# Editing a minibinder against an HTH cro/C1-type domain-containing protein

The target, an HTH cro/C1-type domain-containing protein from Pseudomonadota: MITGSQCRAARALIDFSRERLAISAGVSIETIVHFERKLAKPSEDDVFALQSALETAGAVFISDNGRGIGVRLKFTKSEAKRISILENEGGIVASDRVP

The starting binder: SEERKAELRKEIKEYMQILSNYIAEARSSGMPELYFKGLINSLNELSDEVDIVDDEDELEDMLDDGKDVAMGFRTTIGAWKEENQ

Predicted starting complex, target first:
Amino acid sequence: MITGSQCRAARALIDFSRERLAISAGVSIETIVHFERKLAKPSEDDVFALQSALETAGAVFISDNGRGIGVRLKFTKSEAKRISILENEGGIVASDRVP
Amino acid sequence: SEERKAELRKEIKEYMQILSNYIAEARSSGMPELYFKGLINSLNELSDEVDIVDDEDELEDMLDDGKDVAMGFRTTIGAWKEENQ
């Protein structure tokens, strides 16, 4: 079962808001906030739903690296190629910090 | 606990530097920006708030956020380099 730290790290890796993760996993935003802040332990079903949604979105959880629990982003050739094509389309935008 | 908040802000800024270094590393390794957009967003959020937030519990949460983001991106950048070197 993943931890709140892994959940938070995975969300950053896939660039999900808590709102988007809540919709994807069928779990309340409050449950996610309390899980990530270590304020409450969600049910095992909720933790599994969060883990499944994050894995579907591209997170890979690492459980036996000898240093504790980790997470990374999954790279696929089609996903990387698709992203590169979108960036290379030449969509000129203002600043990364300004919507 | 003004002393504790000062300690927390210092630690958050240390992680902001770590995240900034990871952004530079991701760029120099050729990682597409969409793969580290979340890292950029996380750094910007910490930067915007570290000197404004005055609640000790919120500062502790910000430090944990920096640590968790750093953990995920250290491993991800390492994996990118290994697969694309």

Every structure and effect described here comes from computational prediction, and none is measured.

1. Is Y35D/G72A/T75I an upgrade? The binder's Tyr35 rests on target Leu73 and Phe75, its Gly72 grazes target Leu13, and its Thr75 meets target Arg72. The prediction is more of a sidegrade, so the starting design stays. In a shifted pose, binder Ala72 gains contact with target Leu13, but Asp35 keeps only target Leu73, and binder Ile75 and Met71 loosen. Gains and losses may cancel.

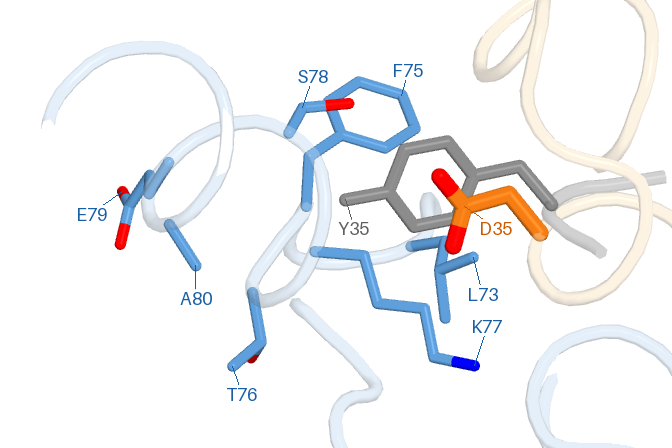
Y35D near target Leu73 and Phe75, with the old side chain gray, the new one orange and target residues blue. Only one of the repeated predictions is pictured each time, with dashes for its possible hydrogen bonds; a bond that most other predictions lack is treated as absent in the text.

2. Which is predicted to bind more strongly, D68N/T76Q/E83Y or the starting design? Binder Asp68 pairs with target Arg8 and hydrogen-bonds to Ser5, Thr76 bonds to the backbone of target Leu73, and Glu83 pairs with target Arg72. The starting design wins by far. The variant cannot be placed reliably, perhaps because it removes acids that complement the target's arginines.

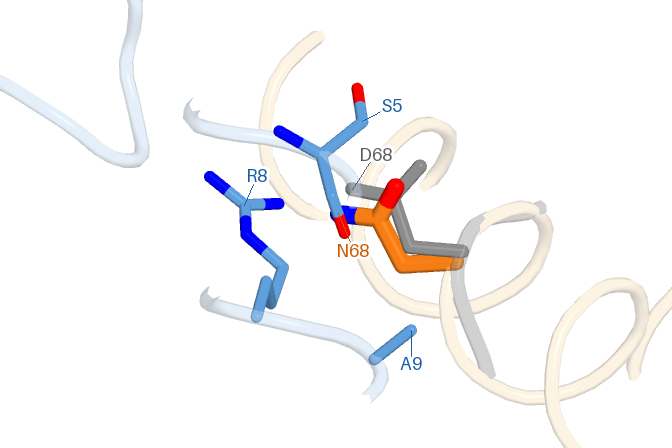
D68N overlaid on the earlier pose, beside target Ser5, Arg8 and Ala9.

3. If the binder acquires G38H/D68Y/A79M, which way does predicted binding move? Gly38 skims target Ala12 and Asp15, Asp68 engages target Ser5 and Arg8, and Ala79 touches target Arg72. Steeply downward, most likely. No dependable pose emerges, so crowding by larger side chains and the missing charge are only possible explanations.

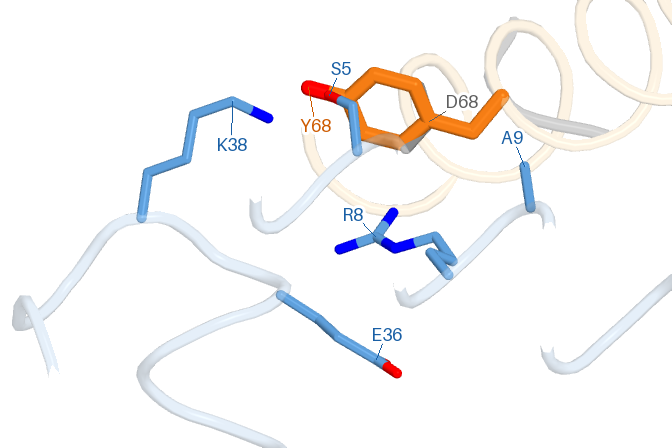
D68Y overlaid on the earlier pose, near target Ser5, Arg8 and Ala9.

4. On a budget that covers only improvements, does D61S/G72T qualify? Asp61 forms salt bridges with target Arg8 and Arg37, while Gly72 lightly brushes target Ala9 and Leu13. It doesn't; predicted binding falls sharply. Ser61 still touches target Arg37 but bridges neither arginine, and Thr72 meets target Ala9. The pose shifts, and binder Asp65 takes over from Asp68 in pairing with target Arg8. Lost charge pairing plausibly contributes.

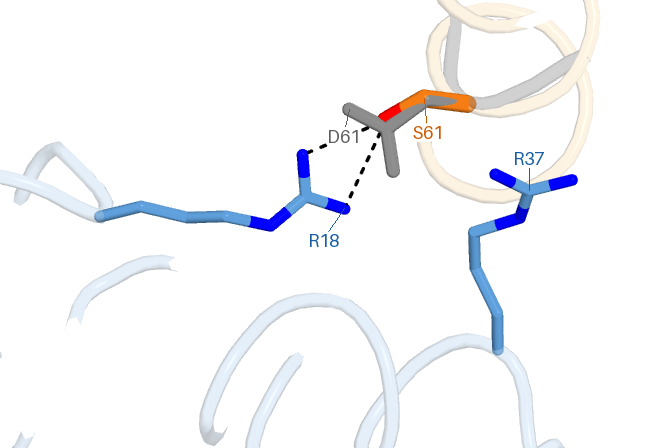
D61S near target Arg18 and Arg37, with the old binder overlaid on the new pose.

5. Does D65H/W80F weaken predicted binding? Asp65 lies against target Arg8, and Trp80 against target Phe75. No, it strengthens it, and this variant becomes the best design so far. Both contacts survive, Phe80 also reaches target Ala80, and binder Pro32 settles against target Ala80 and Ile83, although binder Glu83 loses its salt bridge. The smaller ring may let the surfaces fit more closely, but neither edit is tested alone.

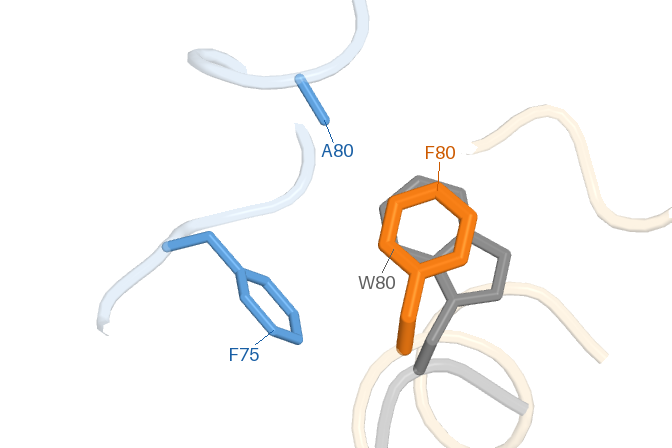
W80F beside target Phe75 and Ala80.

6. Is D61H/E83R an upgrade on that design? Asp61 bridges target Arg8 and Arg37, and Glu83 now contacts target Lys77. No, it is a large predicted downgrade. His61 keeps a backbone hydrogen bond with target Arg8 but no salt bridges, and Arg83 only grazes the target in a shifted pose. Giving up acids probably suits this basic surface poorly.

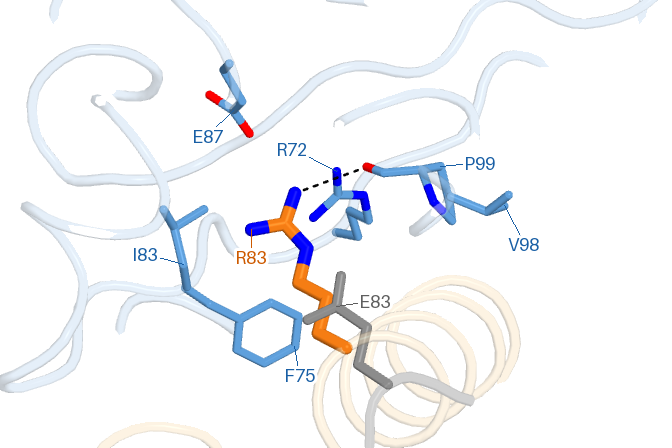
E83R near target Arg72, Phe75 and Val98, with the old binder overlaid on the new pose.

7. How does P32L/D61Q rank against the best design so far? Pro32 sits in a loop against target Ala80 and Ile83, and Asp61 pairs with target Arg8 and Arg37. The best design so far is predicted to bind much more strongly. Leu32 hardly reaches target Ala80, Gln61 forms no salt bridges, and binder Glu33 and Leu34 lose backbone hydrogen bonds with target Glu87. Both proline's rigidity and aspartate's charge may matter.

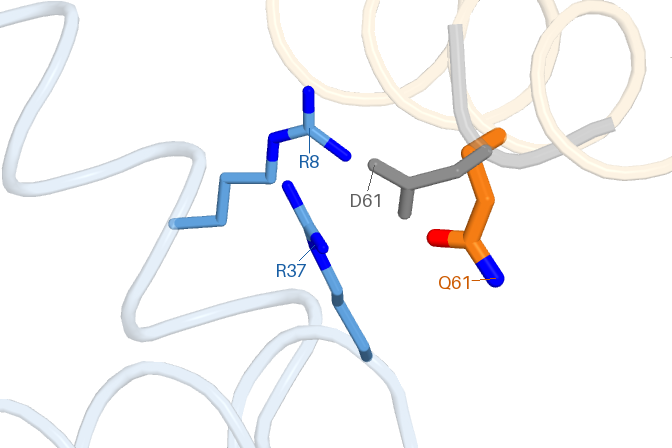
D61Q beside target Arg8 and Arg37.

8. Suppose the binder takes on S28E/S29V/I52L: where does predicted binding go? Ser28 and Ser29 in its first helix and Ile52 in its second make no lasting contact with the target. Upward, most likely, and the variant becomes the best design so far. The new residues also stay off the target, while binder Tyr35 gains a hydrogen bond to target Glu79. The effect seems indirect, and the contacts do not reveal which edit causes it.

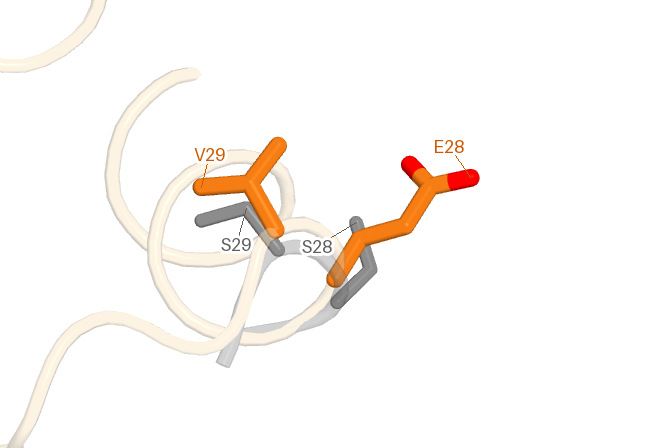
S28E/S29V, with no target residue close enough to draw.

9. Does L34K/G38P qualify if only gains are worth paying for? Leu34 nestles against target Ile83 and Val93 and makes a backbone hydrogen bond with target Glu87; Gly38 skims target Ala12 and Asp15. It doesn't; modelled binding drops a long way. Pro38 touches target Asp15, but Lys34 disengages, and binder Pro32 and Glu33 lose contacts too. Lysine probably suits the nonpolar patch poorly, and proline may strain the helix.

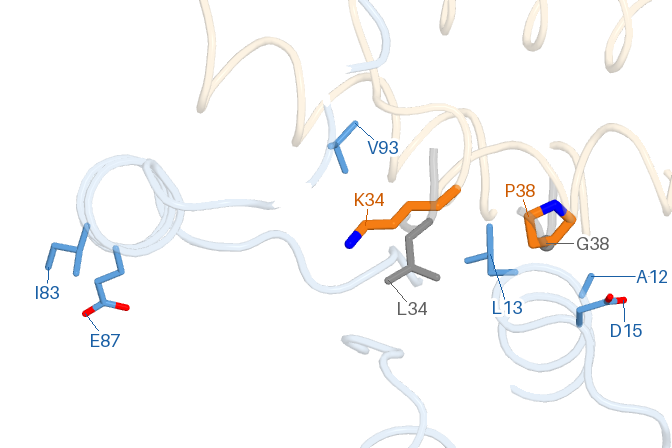
L34K/G38P with target Ala12, Asp15, Ile83 and Val93.

10. Is E14K/L34K/T76I expected to weaken binding? Glu14 has no regular target partner, Leu34 covers target Ile83 and Val93, and Thr76 touches target Leu13 and bonds to the backbone of target Leu73. Yes, severely. The pose is too uncertain to show why, though isoleucine lacks threonine's hydroxyl and lysine again replaces a nonpolar contact.

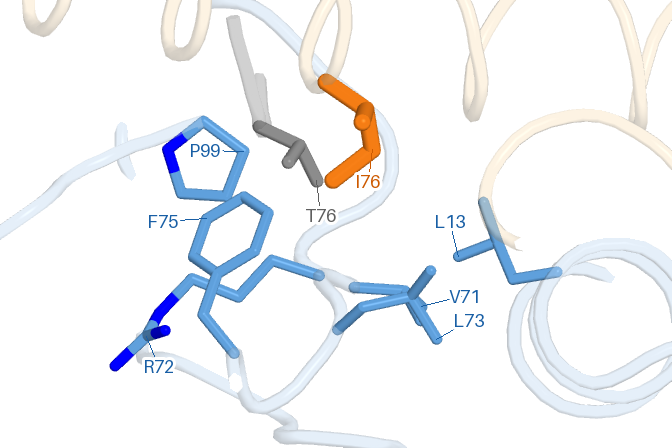
T76I near target Leu13, Arg72 and Leu73.

11. Would Y35L/G38P/A79E be an upgrade? Tyr35 lies among target Leu73, Phe75, Ala80 and Ile83 and bonds to target Glu79. Gly38 brushes target Ala12, and Ala79 meets target Arg72 and Phe75. No, the prediction is a major downgrade, with no trustworthy placement. Losing the aromatic ring or distorting the binder's second helix could be responsible.

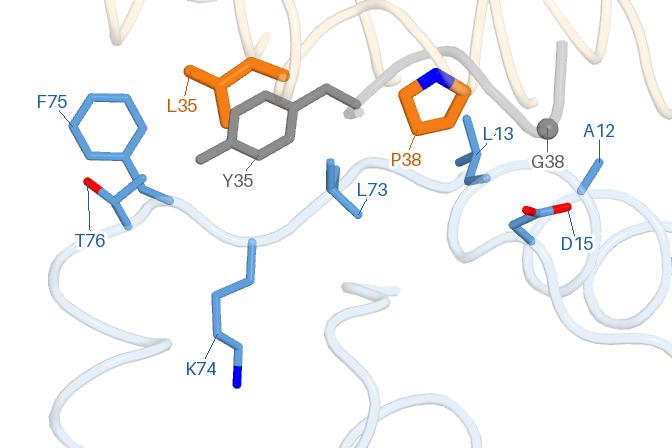
Y35L/G38P near target Ala12, Asp15, Leu73 and Phe75.

12. Which comes out ahead, L34V/G38I/A79E or the best design so far? Leu34 contacts target Ile83 and Val93, Gly38 sits close to target Ala12 and Asp15, and Ala79 leans on target Arg72 and Phe75. The best design so far has much stronger predicted binding. The variant's pose is unresolved, but binder positions 38 and 79 may have little room for larger residues.

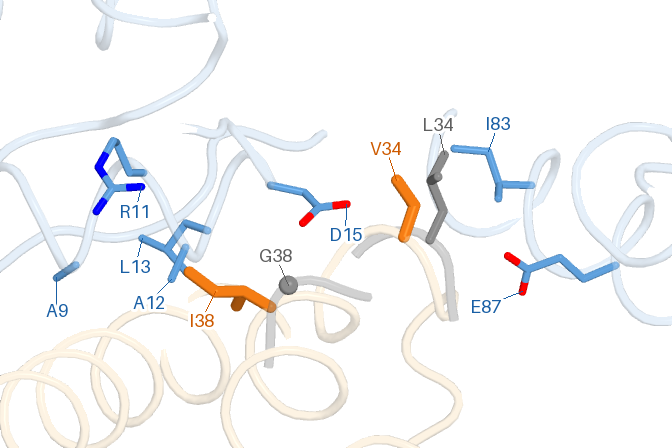
L34V/G38I overlaid on the earlier pose, near target Ala12, Asp15 and Ile83.

13. In which direction would P32Y/D61P/M71F move modelled binding? Pro32 touches target Ala80 and Ile83, Asp61 bridges target Arg8 and Arg37, and Met71 lies across target Ala9, Gly70 and Val71. Far downward, most likely. There are no reliable contacts to inspect, although proline at 61 removes a charge and could disrupt the binder's third helix.

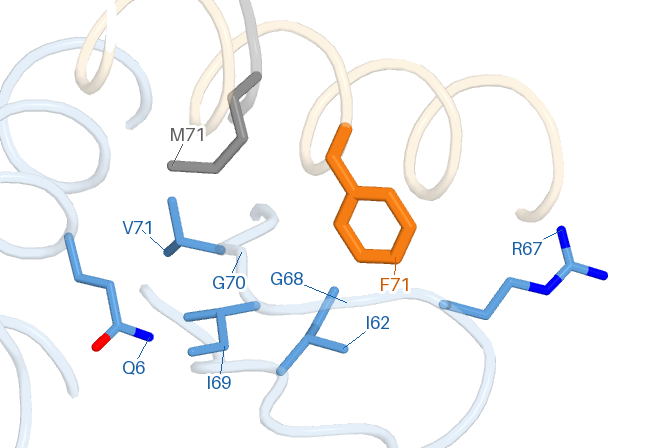
M71F near target Ile69, Gly70 and Val71.

14. Does D68T/F80L/E83R earn a place in a budget reserved for improvements? Asp68 holds target Ser5 and Arg8, while binder Phe80 and Glu83 both touch target Phe75. It doesn't; computed binding falls heavily. In a shifted pose, Leu80 keeps its nonpolar contacts and adds target Ile83, but Thr68 meets only target Ala9, and Arg83 approaches target Lys77. Lost attraction and added repulsion probably outweigh new salt bridges elsewhere.

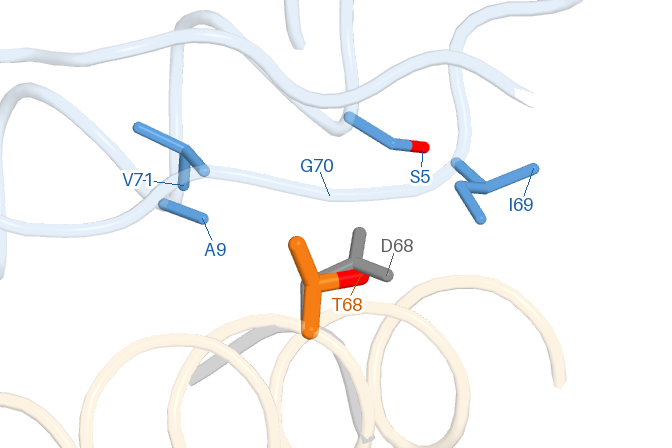
D68T near target Ser5 and Ala9, with the old binder overlaid on the new pose.

15. Does E33Y/Y35L/D68R weaken predicted binding? Glu33 makes a backbone hydrogen bond with target Glu87, Tyr35 fills the patch around target Phe75, and Asp68 pairs with target Arg8. Yes, greatly. Tyr33 keeps its bond and adds target Ala94, but Leu35 retains only target Ile83. The pose shifts, and neither binder Arg68 nor Asp61 pairs with target Arg8. Charge reversal and the lost ring are both plausible causes.

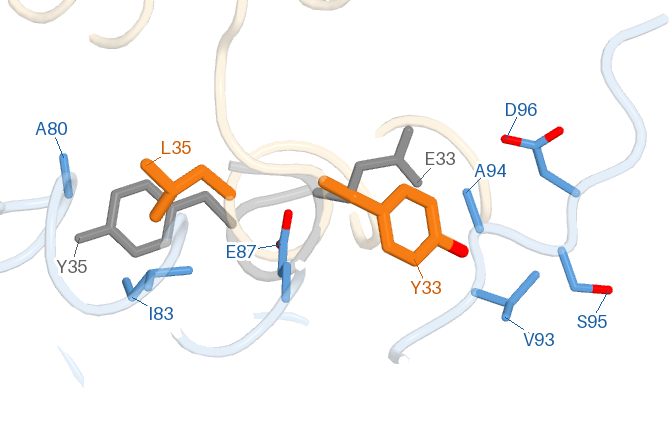
E33Y/Y35L near target Ile83, Glu87 and Ala94.

16. Is L34K/N41G an upgrade? Leu34 rests against target Ile83 and Val93, and Asn41 hydrogen-bonds to target Asp15. No, it is a predicted downgrade. Neither new residue keeps hold of the target, and binder Pro32 and Glu33 lose contacts as in variant 9, suggesting that leucine helps seat this whole stretch.

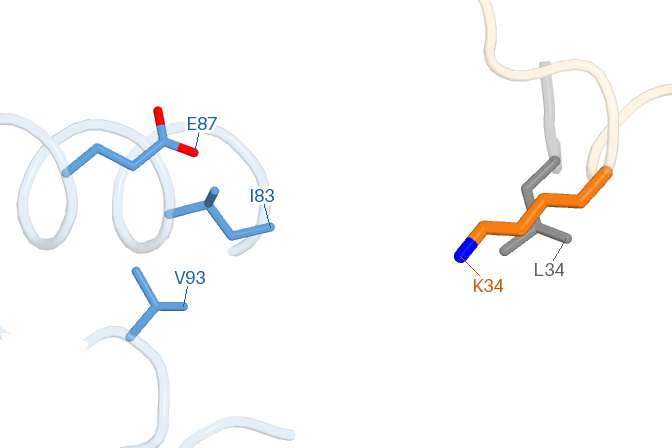
L34K near target Ile83, Glu87 and Val93.

The best design overall is variant 8, which carries S28E/S29V/I52L/D65H/W80F and is predicted to bind far better than the start: SEERKAELRKEIKEYMQILSNYIAEAREVGMPELYFKGLINSLNELSDEVDLVDDEDELEDMLDHGKDVAMGFRTTIGAFKEENQ

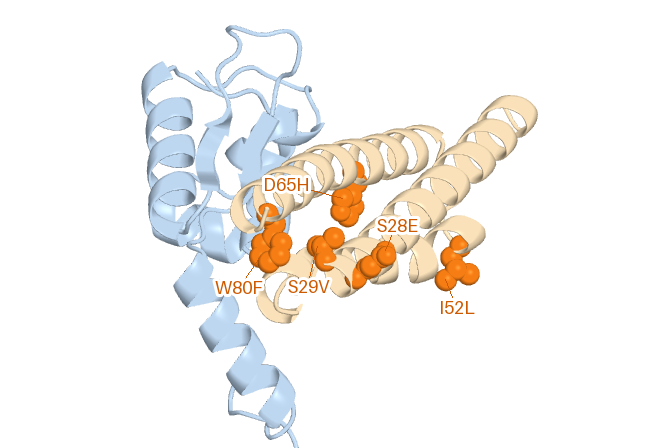
The final complex, with the target pale blue, the binder pale orange and side chains changed from the start as orange spheres.

The predictions favor a binder that answers target Arg8 and Arg37 with acids, particularly Asp61 and Asp68. Further along the same helix, binder Val69, Met71, Phe73 and Phe80 supply nonpolar contacts, and Thr76 bonds to the backbone of target Leu73. Binder Pro32, Leu34 and Tyr35 cover the nonpolar patch around target Ile83, while Asn41 gives target Asp15 a polar partner. His65 with Phe80 is favored as a pair, and Glu28, Val29 and Leu52 as a group outside the binder's contact surface.

The predictions disfavor removing the acids at binder positions 61 and 68, placing lysine at 34 or arginine at 83, replacing Pro32 or Thr76, and enlarging Gly38 or Ala79. Because every variant combines edits, these preferences are inferences, best supported where a pattern recurs: keep the aspartates facing the target's arginines, leucine at 34 and glycine at 38.